# Exploring side-chain swaps in a nanobody against a WYL domain protein

The target, a WYL domain-containing protein from Siminovitchia: MKQVFERAAMSKGNVEIIYMSSNRQFTKRIIKVLSISNTVIQAYCYQKHSFRTFKIENVLSASPVPSIKSGSLR

The starting nanobody: QVQLVESGGGLVQAGGSLRLSCAASGRTSSILVYGWFRQAPGKERESVAAINVSNGRTHYADSVKGRFTISRDNSKNTVYLQMNSLKPEDTAVYYCAAVVDAPGNPLTLEEYWGQGTQVTVSS

Modelled complex:
Amino acid sequence: MKQVFERAAMSKGNVEIIYMSSNRQFTKRIIKVLSISNTVIQAYCYQKHSFRTFKIENVLSASPVPSIKSGSLR
Amino acid sequence: QVQLVESGGGLVQAGGSLRLSCAASGRTSSILVYGWFRQAPGKERESVAAINVSNGRTHYADSVKGRFTISRDNSKNTVYLQMNSLKPEDTAVYYCAAVVDAPGNPLTLEEYWGQGTQVTVSS
């Protein structure tokens, strides 16, 4: 799990995650990873157009994706 | 497209155990994550546990860690919730959920829900 985010931070690639938001719902996010620790990921969230902190324990799925396509996430 | 049917609920004494089952049918090969949720009277629905189908990664609510275990039998499209050391606070309707990628929108998930099974824990 963490290695996907470490590689994405180094390659400037994006990651698609399934995330448990506030212990209430599943969400899919595409993120650009800025930094990672043992417990959190600091990233830009393309759906929210904002920087967010994600708890690694709440990440259910992580897959690398190509760089964000022009216009497809607006 | 996906149908979920829960079973295994009932009345149990505090300290006891129950095992919930959720049988999935339909387009089950597209399921990415299964989850168990619960809703007690007068409270918002909350997550209990989740499992990623492809890699088995799990998530648990803090209130159930160490007592509940989510698992699945891939050959039967069935997910389980083993509930041990039950407390009166665990009394709720328990729902099985499954998520797939939404067709035509790669940024969203499509959710399917069971009808729920009642769990009642008496003191």

Numbering runs sequentially along each chain, with no antibody scheme. The site centers on the target's strands, where hydrophobic Ile18, Met20, Phe26 and Leu60 are accompanied by Arg24 and Lys28. Target loop residue Asn23 and a short helix from Ile56 to Asn58 offer polar partners. The nanobody engages this surface with its framework and all three CDR loops.

All structures and outcomes here come from computation, not experiment. Each design is built on and compared with the current lead, initially the starting nanobody, and every swapped residue is the binder's.

## Leu32 to Phe

Swapping Leu32 to Phe in CDR1 is expected to reduce affinity sharply. Leucine rests against target Ile18, but with phenylalanine the complex cannot be modelled reliably. The rigid ring may be too bulky here.

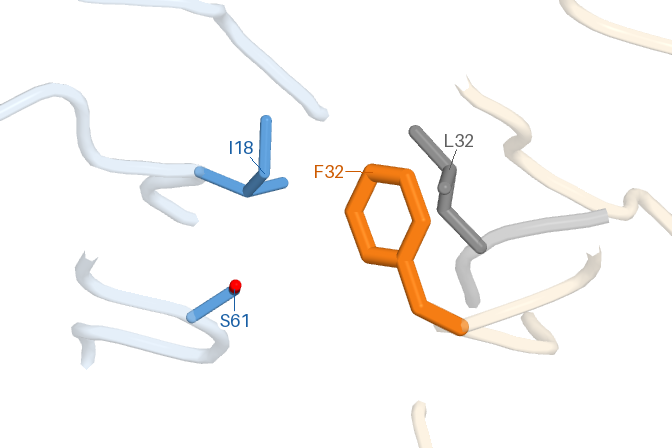
Leu32 to Phe near target Ile18 and Ser61, with the old side chain gray, the new one orange and target residues blue. Only one of the repeated predictions is pictured each time, with dashes for its possible hydrogen bonds; the description keeps to bonds found in a majority of the models.

## Arg57 to Trp, Thr108 to Leu

With Arg57 to Trp and Thr108 to Leu, the design ranks far worse and has no dependable binding mode. Thr108 only grazes target Lys28, whereas Arg57 in CDR2 lies against target Met1 and Leu60 and hydrogen-bonds to the backbone of Ile56 and Val59. Tryptophan probably cannot reproduce those bonds.

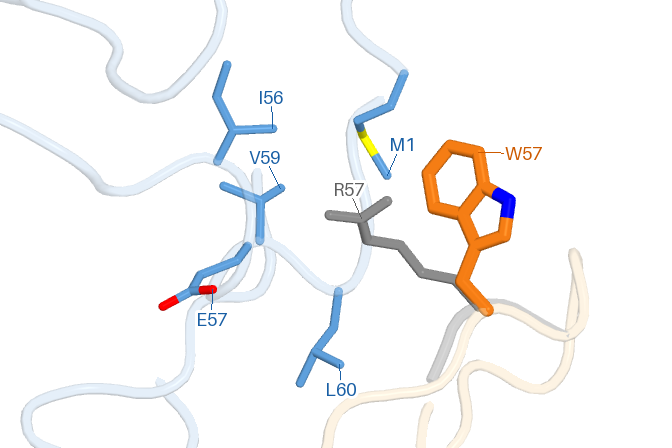
Arg57 to Trp, laid onto the earlier pose, near target Met1, Ile56, Val59 and Leu60.

## Val33 to Ile

Val33 to Ile is predicted to stabilize the complex, and this design becomes the current lead. Both CDR1 side chains contact target Ile18, Phe26 and Leu60, though neighboring Leu32 now eases away from Ile18. Isoleucine keeps valine's branching and adds a carbon, which plausibly fills this hydrophobic patch more completely.

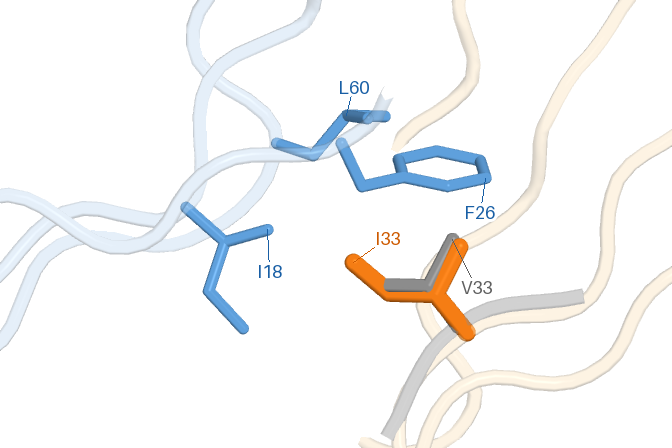
Val33 to Ile with target Ile18, Phe26 and Leu60.

## Ile33 to Leu, Leu109 to Val

Pairing Ile33 to Leu with Leu109 to Val gives a much poorer predicted binder, with no trustworthy placement. Both original residues touch target Ile18 and Phe26, and Leu109 in CDR3 also reaches Thr27 and Lys28. The swaps stay hydrophobic, which suggests that branching or length matters at one or both positions.

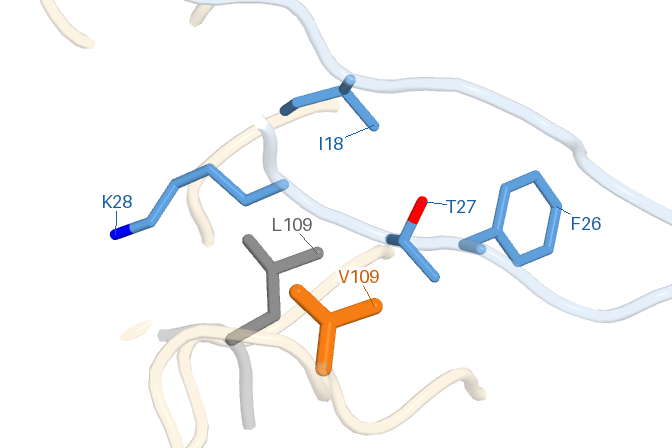
Leu109 to Val with target Ile18, Phe26, Thr27 and Lys28.

## Leu107 to Pro, Leu109 to Phe, Glu111 to Asp

Together, Leu107 to Pro, Leu109 to Phe and Glu111 to Asp are predicted to destabilize the complex severely, leaving its arrangement uncertain. In the current lead, Leu107 meets target Ile30 and Leu73, while Glu111 skims Phe26. Proline may distort CDR3 close to position 109, but no swap is tested alone.

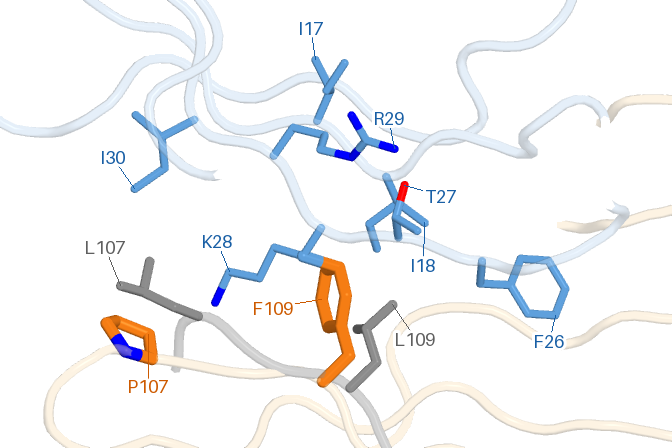
Leu109 to Phe and Leu107 to Pro near target Ile18, Phe26, Lys28 and Ile30.

## Asn55 to Ser, Pro106 to Lys

The design carrying Asn55 to Ser and Pro106 to Lys ranks better and takes over as the current lead. Serine, like asparagine, only brushes target Leu60. Pro106 makes a backbone hydrogen bond to target Lys28, while the new lysine has no consistent partner in this model. These contacts do not explain the gain.

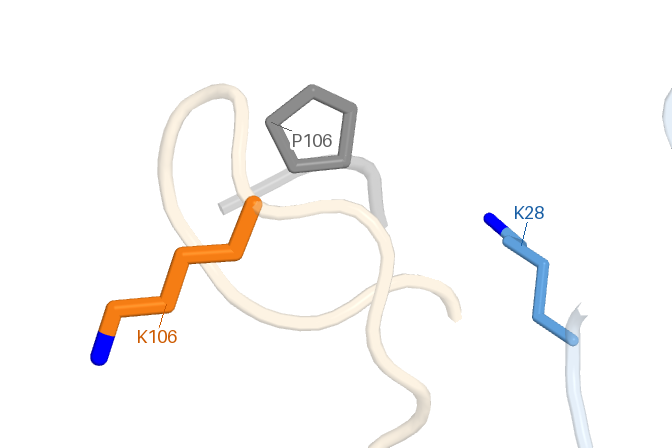
Pro106 to Lys near target Lys28.

## Gly35 to Pro, Thr108 to Glu

Gly35 to Pro with Thr108 to Glu is expected to make a far weaker binder. Proline touches target Phe26 more fully than glycine, and glutamate finds no regular partner. Meanwhile, binder Ser47 loses its packing and backbone-to-backbone bond with target Asn23, and binder Ala50 leaves Phe26. Proline may disturb the binder's supporting strands.

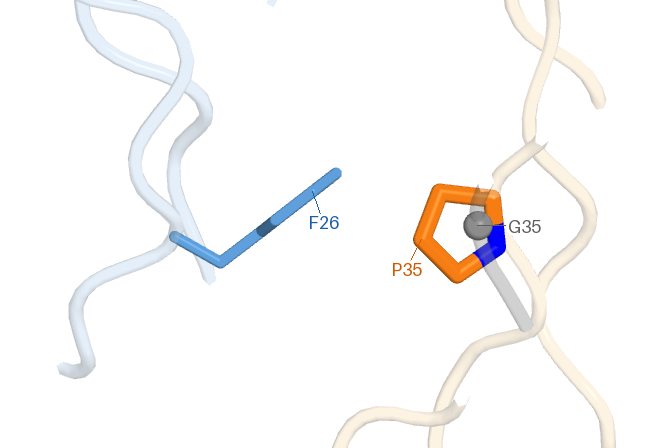
Gly35 to Pro beside target Phe26.

## Ala50 to Phe, His59 to Met

Combining Ala50 to Phe and His59 to Met in CDR2 ranks far worse. Phenylalanine gains target Met20, but methionine gives up histidine's contact with it and the hydrogen bond to target Asn58. Despite gains elsewhere, binder Ile33 leaves target Phe26, and binder Ser47 and Arg57 lose bonds to the target backbone. The larger ring may be crowding its neighbors out of position.

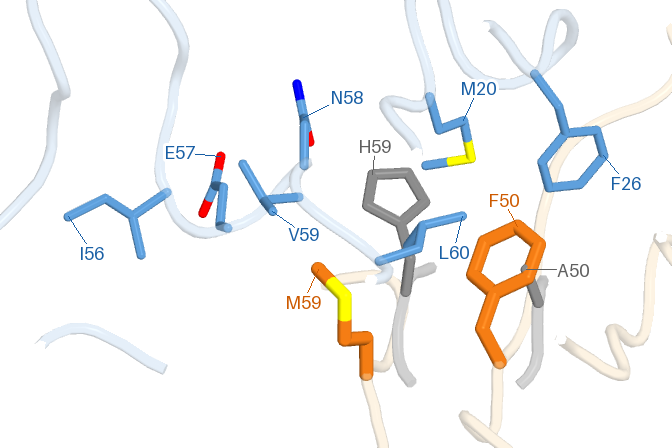
His59 to Met and Ala50 to Phe near target Met20, Phe26, Asn58 and Leu60.

## His59 to Tyr, Pro103 to Glu, Glu111 to Thr

His59 to Tyr, Pro103 to Glu and Glu111 to Thr are jointly expected to enhance affinity, so all three enter the current lead. Tyrosine keeps histidine's packing with target Met20, Asn58 and Leu60, but hydrogen-bonds to Asn23 instead of Asn58. Binder Phe37 gains target Met20, while binder Ala50 loses Leu60.

Neither new CDR3 residue holds a lasting target contact. Tyrosine's longer reach is therefore a plausible explanation, though its contribution is not isolated.

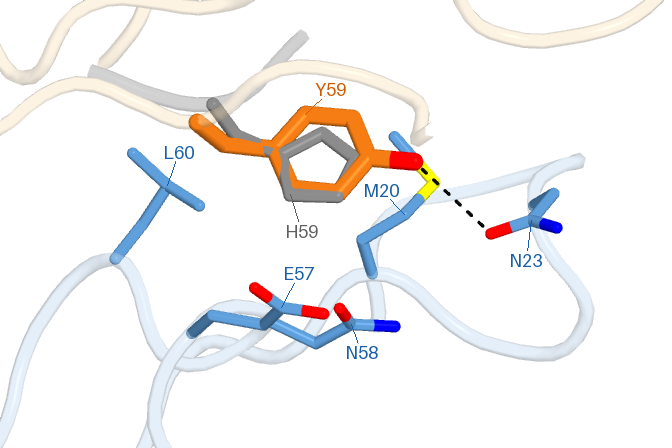
His59 to Tyr with target Met20, Asn23, Asn58 and Leu60.

## Leu32 to Gly, Lys106 to Ser, Leu107 to Ala

Leu32 to Gly, Lys106 to Ser and Leu107 to Ala yield a poorer predicted binder. Both leucines' light contacts vanish, as does the backbone bond that Lys106 makes to target Lys28 in the current lead. Binder Asp101 now leans on Lys28 but also nears the like-charged target Glu16. Smaller side chains may leave the loops less well supported.

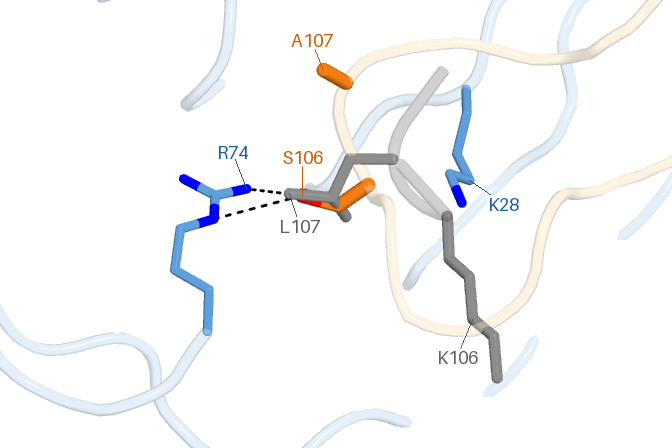
Leu107 to Ala and Lys106 to Ser near target Lys28 and Arg74.

## Ala50 to Glu, Ile51 to Thr, Leu107 to Met

Predicted affinity falls steeply with Ala50 to Glu, Ile51 to Thr and Leu107 to Met, and no convincing complex emerges. Ile51 and Leu107 are peripheral, but Ala50 sits against target Phe26. A larger, charged side chain beside that ring is the likeliest problem.

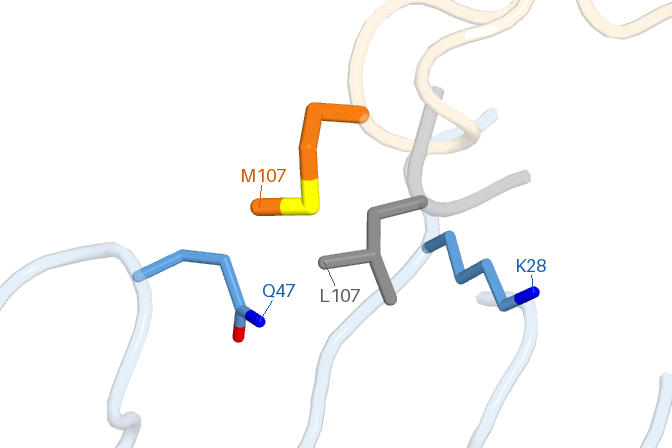
Leu107 to Met near target Lys28 and Gln47.

## Asn52 to Arg, Asp101 to Asn, Leu109 to Ile

The set of Asn52 to Arg, Asp101 to Asn and Leu109 to Ile ranks far worse. Arginine touches target Ser61 but forfeits the hydrogen bond to the Leu60 backbone. At position 101, the salt bridge with target Lys28 becomes a neutral hydrogen bond, and Ile109 misses target Ile18. Each loss could contribute.

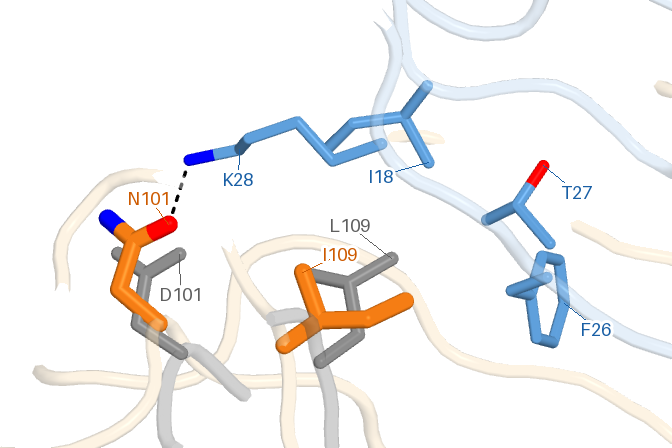
Leu109 to Ile and Asp101 to Asn with target Ile18, Phe26, Thr27 and Lys28.

## Ile33 to Arg, Leu107 to Tyr

Ile33 to Arg plus Leu107 to Tyr is predicted to destabilize the complex greatly, and the model offers no reliable fit. Leu107 has little contact to lose. Arginine, however, would put a long, charged side chain among target Ile18, Phe26 and Leu60, probably at a high cost.

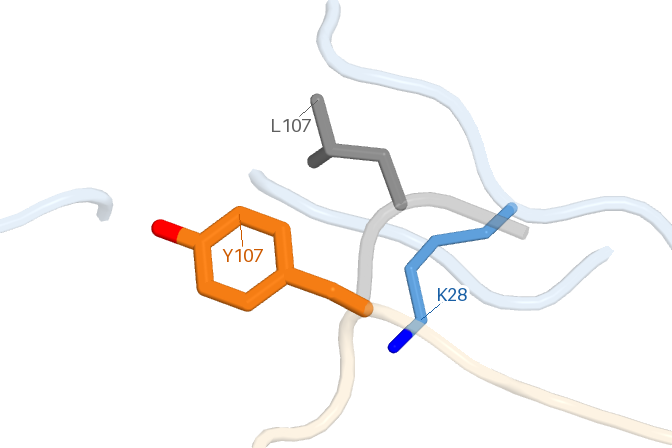
Leu107 to Tyr, laid onto the earlier pose, near target Lys28.

## Tyr59 to Trp, Asp101 to Ala

Swapping Tyr59 to Trp and Asp101 to Ala is expected to reduce affinity. Tryptophan retains tyrosine's packing and hydrogen-bonds to target Asn58 instead of Asn23, while binder Phe37 loses target Met20. Alanine removes the salt bridge to target Lys28, which may matter more than the change of ring.

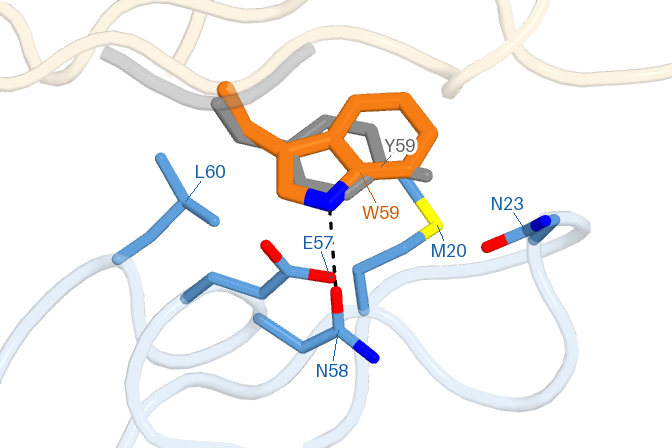
Tyr59 to Trp with target Met20, Asn23, Asn58 and Leu60.

## Arg57 to Met, Leu107 to Asp, Leu109 to Met

A much weaker binder is expected from Arg57 to Met, Leu107 to Asp and Leu109 to Met. Both methionines preserve the earlier packing, but the one at 57 cannot replace arginine's hydrogen bonds to the target backbone. Asp107 also brings a negative charge close to target Glu16. Packing alone seems insufficient to offset these changes.

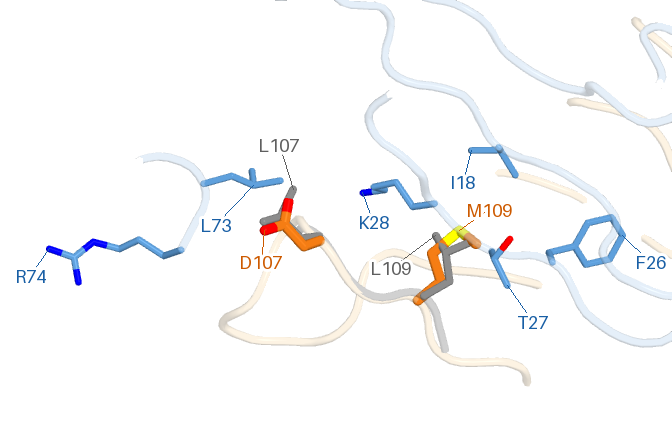
Leu109 to Met and Leu107 to Asp near target Ile18, Phe26, Lys28 and Arg74.

## Leu107 to Trp, Leu109 to Phe

With Leu107 to Trp and Leu109 to Phe, the design ranks worse. Tryptophan reaches target Ile30 and Gln47, and phenylalanine keeps all of leucine's partners. The contacts give no clear reason for the decline, a reminder that touching more of the target need not help.

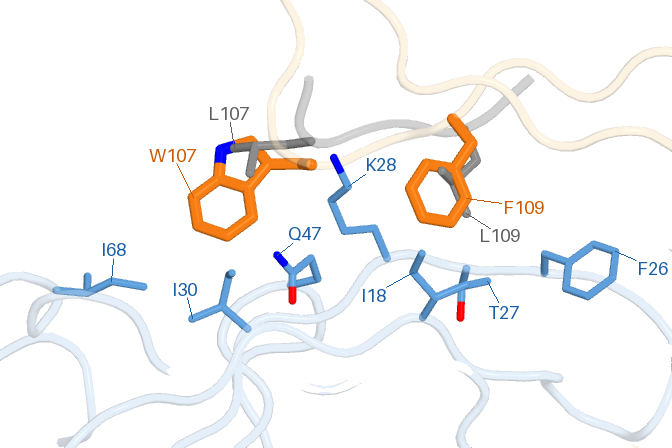
Leu109 to Phe and Leu107 to Trp near target Ile18, Phe26, Ile30 and Gln47.

## Arg57 to Ile, Tyr59 to Lys, Leu107 to Ile

Arg57 to Ile, Tyr59 to Lys and Leu107 to Ile produce a far poorer predicted binder. The nanobody shifts, with Lys59 taking over arginine's bonds to the backbone of target Ile56 and Val59, and CDR3 forming new backbone bonds. However, binder Ile33 leaves target Phe26 and Leu60, and positions 47 and 59 lose target Met20. The new bonds apparently cannot repay the lost packing.

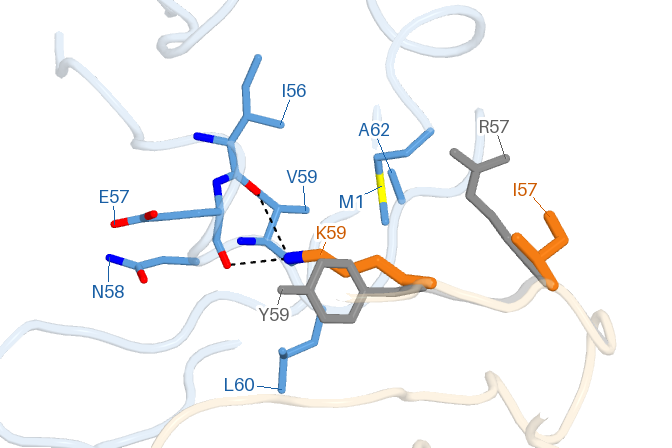
Tyr59 to Lys and Arg57 to Ile, with the old binder laid onto the new pose, near target Ile56, Glu57, Val59 and Leu60.

## Arg57 to Met, Tyr59 to Leu

The pair Arg57 to Met and Tyr59 to Leu ranks far worse, with no credible docking arrangement. Neither new side chain can supply the hydrogen bonds made to target Asn23, Ile56 and Val59, which suggests that this edge of the site needs polar groups.

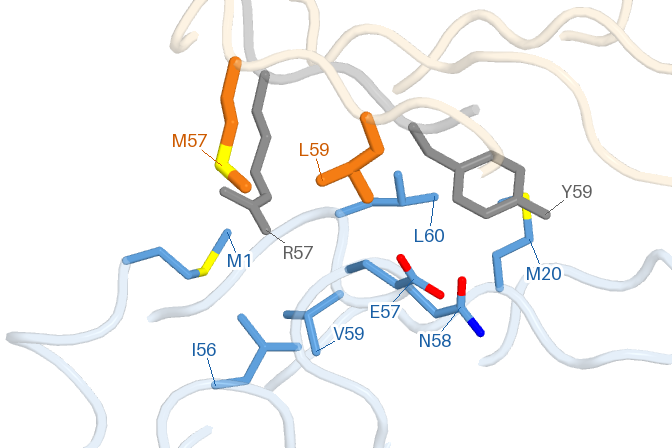
Tyr59 to Leu and Arg57 to Met near target Met20, Ile56, Val59 and Leu60.

## What the predictions favor

The best design overall carries Val33 to Ile, Asn55 to Ser, His59 to Tyr, Pro103 to Glu, Pro106 to Lys and Glu111 to Thr. It ranks far better than the start and has a confidently modelled interface.

Its sequence: QVQLVESGGGLVQAGGSLRLSCAASGRTSSILIYGWFRQAPGKERESVAAINVSSGRTYYADSVKGRFTISRDNSKNTVYLQMNSLKPEDTAVYYCAAVVDAEGNKLTLETYWGQGTQVTVSS

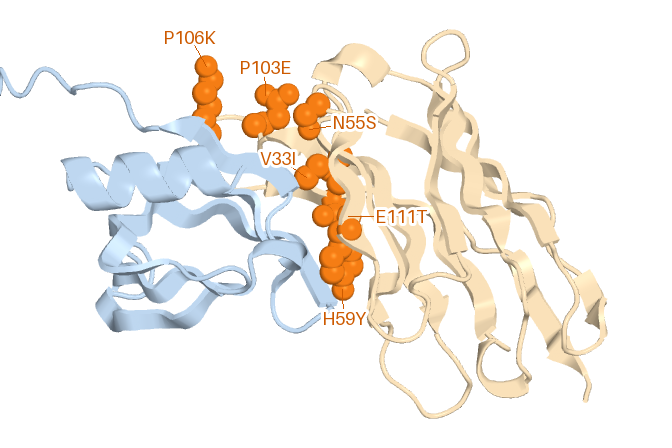
The final complex, with the target pale blue, the binder pale orange and side chains that differ from the start as orange spheres.

The predictions favor closely fitting hydrophobic side chains over target Ile18, Phe26 and Leu60: isoleucine at binder position 33, leucine at 109 and a small alanine at 50, supported by Phe37 and Val99. Of the retained swaps, only Ile33 is shown to help on its own.

Around that center, they favor binder Arg57 and Asn52 bonding to the target backbone, and Ser47 and an aromatic, hydrogen-bonding Tyr59 engaging target Met20 and Asn23. Binder Glu44, Lys65 and Asp101 supply opposite charges for target Arg24, Glu57 and Lys28, respectively.

The models argue against phenylalanine at binder position 32. Less directly, since these swaps come in groups, they discourage charge at 33, charge or bulk at 50, proline at 35, acids near target Glu16, and giving up Arg57's hydrogen bonds or Asp101's salt bridge.